Interviewer: The target is a HicB family antitoxin from a Segatella type II toxin-antitoxin system.

Target sequence: MMEKIIVDVAWCDRNYGGSLGSNVPGAVVFTAPTLEALQKEAKESLEFHIEGLMENGEDVPEWLKNGDYEFEYNIIR

Starting nanobody, numbered sequentially along the chain: EVQLVESGGGLVQPGGSLRLSCAASGFTFSKSDMSWVRQAPGKGLEWVATISDDGSDTDYVDSVKGRFTISRDNAKKSLYLQMNSLRAEDTAVYYCAKVLGRSRNRLAFYRGQGTLVTVSS

Designer: Every structure and binding outcome we discuss is computed, not measured.

Interviewer: Does L107→K, in the binder's CDR3 loop, disrupt association with the target?

Designer: Yes, association is predicted to be severely disrupted. L107 makes a backbone hydrogen bond with the target's strand residue V29, and with lysine the binder has no reliable placement. A charge may be poorly tolerated beside this nonpolar stretch of strand.

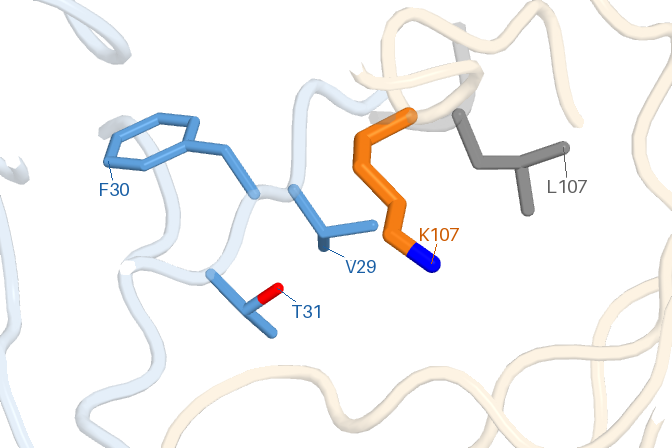
L107→K beside target V29, F30 and T31, with the old side chain gray, the new one orange and target residues blue. Each close-up shows one of several predicted models, with close polar atoms joined by dashes; a bond that most other predictions lack is treated as absent in the text.

Interviewer: Would Y110→K, also in CDR3, be considered affinity-maturing?

Designer: Yes, predicted affinity rises greatly. Tyrosine lies against target G26, L53 and E58, hydrogen bonding to E58. Lysine touches only E58 but forms a salt bridge with it, while binder R106 loses a hydrogen bond to target S45. Charge pairing seems to suit this acidic loop residue better than aromatic bulk. This variant becomes the parent sequence.

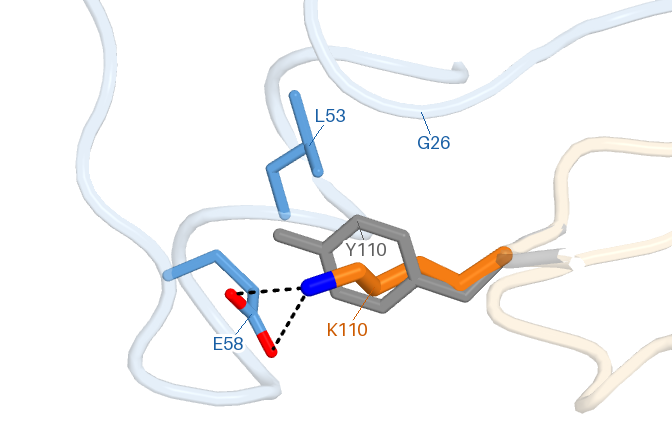
Y110→K with target G26, L53 and E58.

Interviewer: How does L100→E, earlier in CDR3, alter the interaction?

Designer: The modelled interaction is greatly diminished. Leucine rests on G52, L53 and N56 of a target helix, whereas glutamate yields no dependable complex. Burying a carboxylate on that uncharged patch is probably costly.

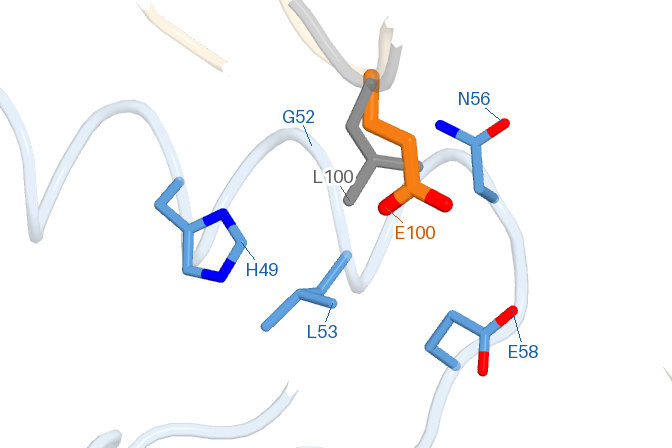
L100→E, laid onto the parent sequence's pose, with target G52, L53 and N56.

Interviewer: Is the neighbouring G101→T a gain-of-affinity edit?

Designer: No, it sharply reduces predicted affinity. Glycine only grazes F48 on the target helix, and with threonine the binding arrangement becomes uncertain. A side chain that branches right beside the backbone may fit poorly here.

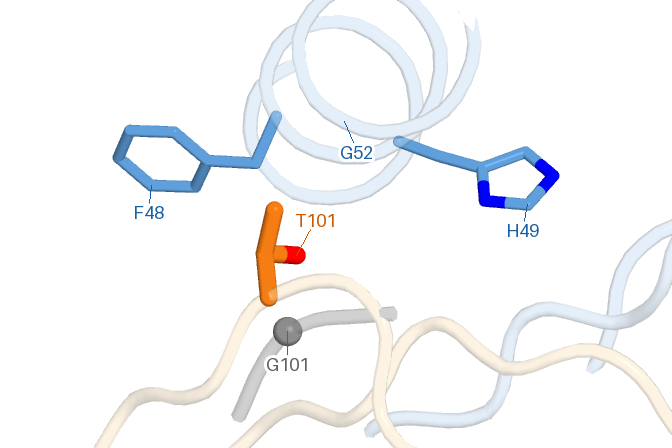
G101→T with target F48, H49 and G52.

Interviewer: Would the binder bind better or worse after R102→N?

Designer: Much worse, the prediction says. Both residues hardly reach target F48, but the binder shifts. Its framework residue L45 trades target V29 for A27 and gains a backbone hydrogen bond to S19, while binder F109 loses target V28. The contacts at 102 do not explain the shift.

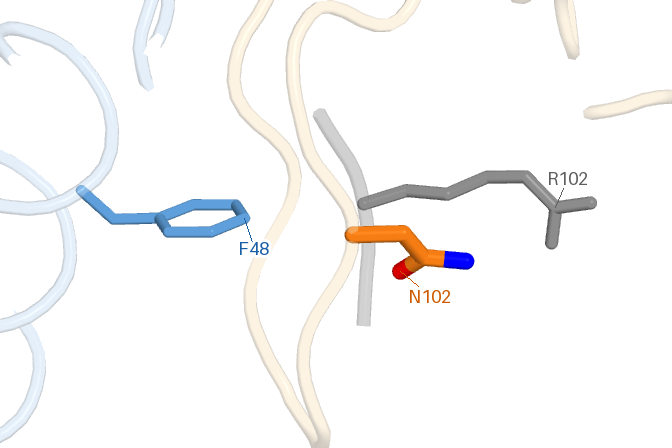
R102→N beside target F48.

Interviewer: Does N105→E, in the middle of CDR3, disrupt association?

Designer: Yes, severely, as computed. Asparagine pairs its backbone with target T31 and hydrogen bonds to the target's helix residue E41. Glutamate gives no trustworthy pose, plausibly because it and E41 repel each other.

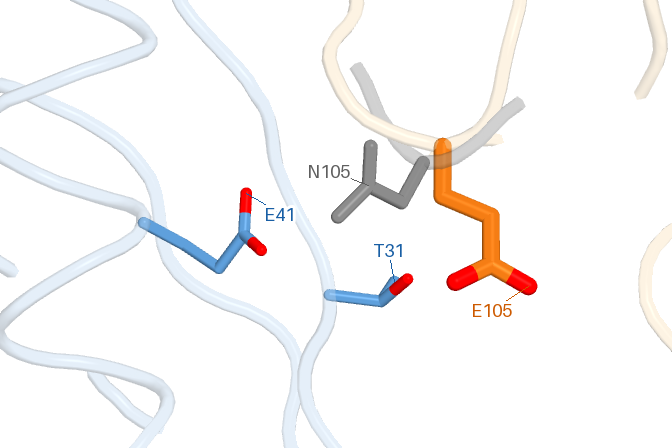
N105→E with target T31 and E41.

Interviewer: Would N105→H mature affinity?

Designer: No, it badly erodes predicted affinity. Histidine keeps the backbone bond to target T31 but loses the bond to E41, and contacts rearrange around binder K43, L45 and F109. The ring may be unable to place a hydrogen bond donor where asparagine does.

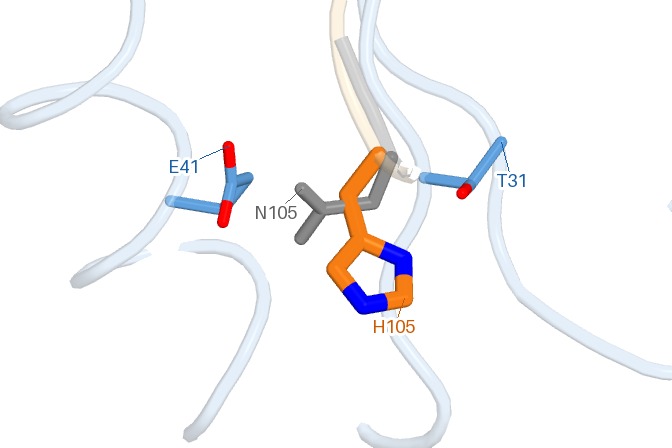
N105→H with target T31 and E41.

Interviewer: What does R106→Y do to the interaction?

Designer: It is expected to weaken it greatly. This CDR3 arginine lies across target F30, E44, S45 and F48 and forms salt bridges with E41 and E44. With tyrosine, no convincing complex emerges. A neutral ring presumably cannot replace a charge that engages both glutamates.

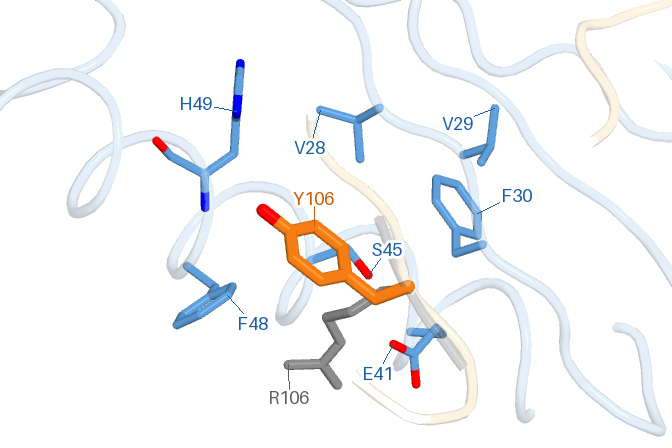
R106→Y with target F30, E41, S45 and F48.

Interviewer: Does F109→E bring a gain in affinity?

Designer: No, computed affinity falls steeply. This CDR3 phenylalanine covers target A27, V28 and V29 and shares a backbone hydrogen bond with A27. The glutamate variant cannot be placed with confidence, which suggests that this nonpolar strand needs a nonpolar partner.

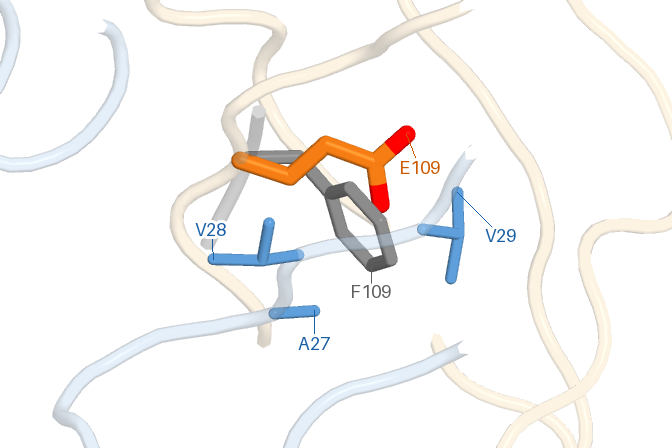
F109→E with target A27, V28 and V29.

Interviewer: Is binding better or worse after G101→K?

Designer: Better, in the prediction. Where glycine scarcely meets target F48, lysine extends along F48, E51 and G52 and forms salt bridges with E51 and E55. Binder L100 and N105 gain hydrogen bonds to target N56 and T31, and binder S103 reaches F48, though binder R106 leaves target F30. Unlike threonine, lysine is unbranched, long and positive, which probably lets it fit and reach the helix's acids. The edit joins the parent sequence.

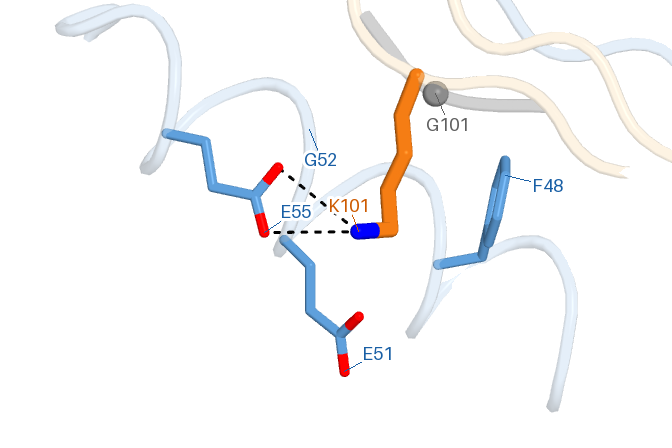
G101→K with target F48, E51, G52 and E55.

Interviewer: Does R102→M disrupt association?

Designer: No, predicted association is essentially unaffected. Methionine, like arginine, only brushes target F48, and binder R106 adds contact with target E41. The charge at 102 thus appears dispensable, and given the asparagine result, a long flexible side chain may matter more. The parent sequence keeps arginine.

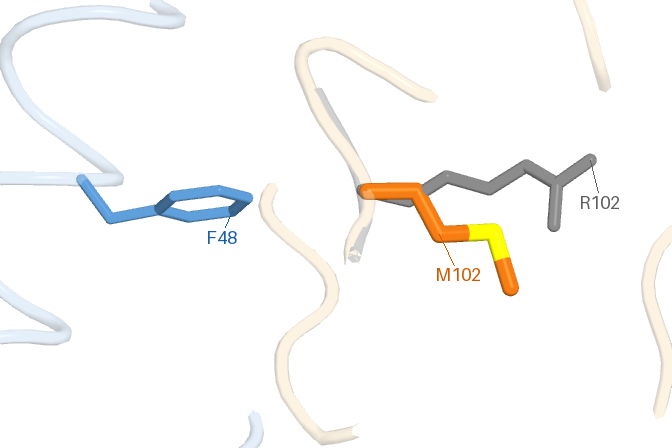
R102→M beside target F48.

Interviewer: Would N105→S count as affinity-maturing?

Designer: No, it erodes modelled affinity. Serine retains the backbone pairing with target T31 and the bond to E41, but loses asparagine's additional hydrogen bond to the T31 backbone. The amide seems better able to bridge the target's strand and helix.

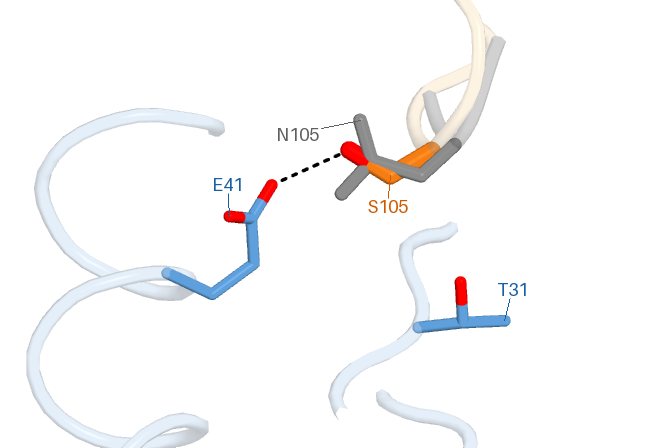
N105→S with target T31 and E41.

Interviewer: How does R106→H change the interaction?

Designer: The predicted interaction is much diminished. Histidine touches target F30, S45 and F48 and hydrogen bonds to E41, but the salt bridges to E41 and E44 vanish. As with tyrosine, the likely cost is losing a long, positively charged side chain.

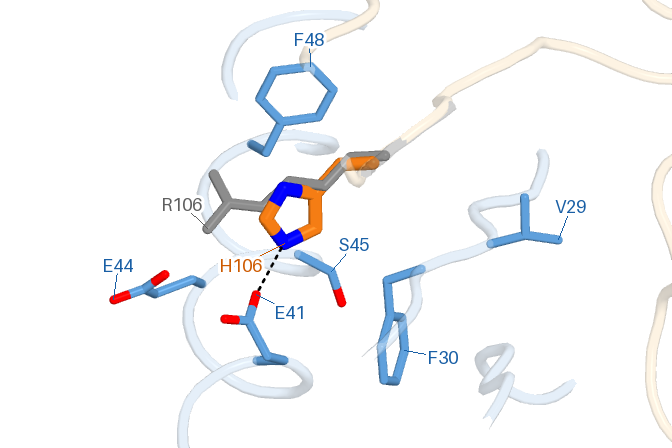
R106→H with target F30, E41, E44, S45 and F48.

Interviewer: Is L100→I a gain-of-affinity edit?

Designer: No, it reduces expected affinity. Isoleucine still sits against target G52, L53 and N56, but the backbone hydrogen bond to N56 disappears. Moving the branch closer to the backbone may nudge the loop out of position.

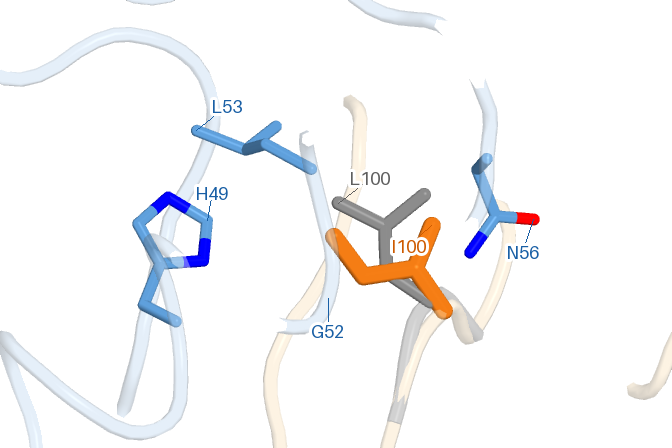
L100→I with target G52, L53 and N56.

Interviewer: Would the binder do better or worse with A108→S?

Designer: It is predicted to bind better. This CDR3 alanine nestles against F48 and H49 on the target helix. Serine preserves both contacts and adds a hydrogen bond to H49, apparently supplying a polar partner with little extra bulk. The parent sequence takes this edit.

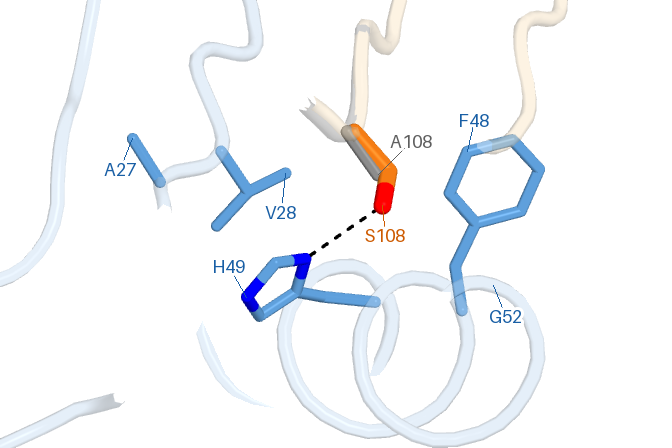
A108→S with target F48 and H49.

Interviewer: Does L107→W disrupt association?

Designer: No, computed association stays about the same. Tryptophan keeps the backbone bond to target V29 but gives up the packing that leucine now has there, while binder R111 gains a hydrogen bond to the backbone of target G26. The position seems to tolerate nonpolar bulk better than lysine's charge. Leucine stays.

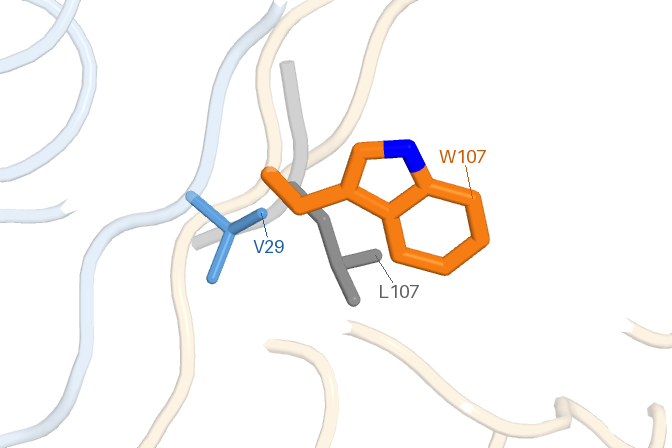
L107→W beside target V29.

Interviewer: With binder S108 in place, would L100→I mature affinity?

Designer: No, predicted affinity drops again. Isoleucine keeps target G52 and L53 but loses both the packing and the backbone hydrogen bond with N56. That supports the inference that leucine's shape matters as well as its hydrophobicity.

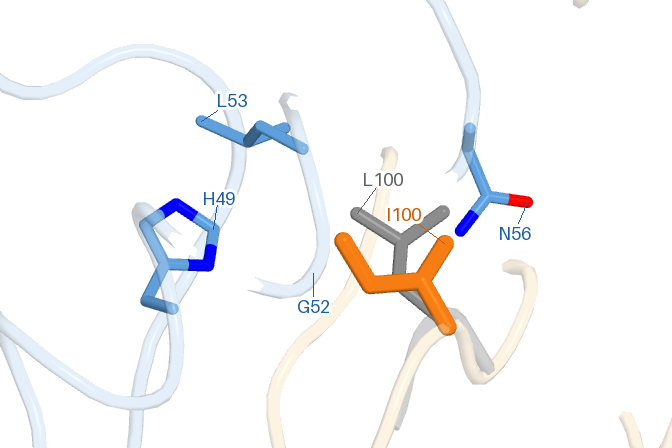
L100→I with target H49, G52, L53 and N56.

Interviewer: Which design comes out best overall?

Designer: The one carrying G101→K/A108→S/Y110→K. It has a confidently modelled interface and is predicted to bind far better than the starting nanobody.

Its sequence: EVQLVESGGGLVQPGGSLRLSCAASGFTFSKSDMSWVRQAPGKGLEWVATISDDGSDTDYVDSVKGRFTISRDNAKKSLYLQMNSLRAEDTAVYYCAKVLKRSRNRLSFKRGQGTLVTVSS

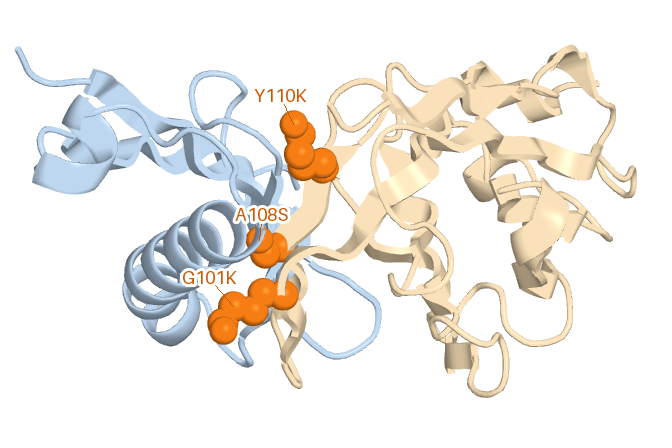
The final complex, with the target pale blue, the binder pale orange and the G101→K/A108→S/Y110→K side chains as orange spheres.

Interviewer: What does this target want from a binder?

Designer: The predictions favor a CDR3 that follows the target's strand while presenting positive charges to its glutamates. Binder N105, L107 and F109 pair their backbones with target T31, V29 and A27, and framework L45 and K43 add packing. In the final complex, binder R106 forms salt bridges with target E41 and E44, K101 with E55, and K110 with E58.

Between those charges, the predictions favor leucine at 100 against the helix, asparagine at 105 for its bridging hydrogen bonds, a small hydroxyl at 108 for target H49, and nonpolar side chains at 107 and 109. Position 102 accepts arginine or methionine.

They argue against glutamate at 100, 105 or 109, lysine at 107, asparagine at 102, and rings in place of R106. They also disfavor subtler changes, namely branching next to the backbone at 100 or 101, and serine or histidine at 105.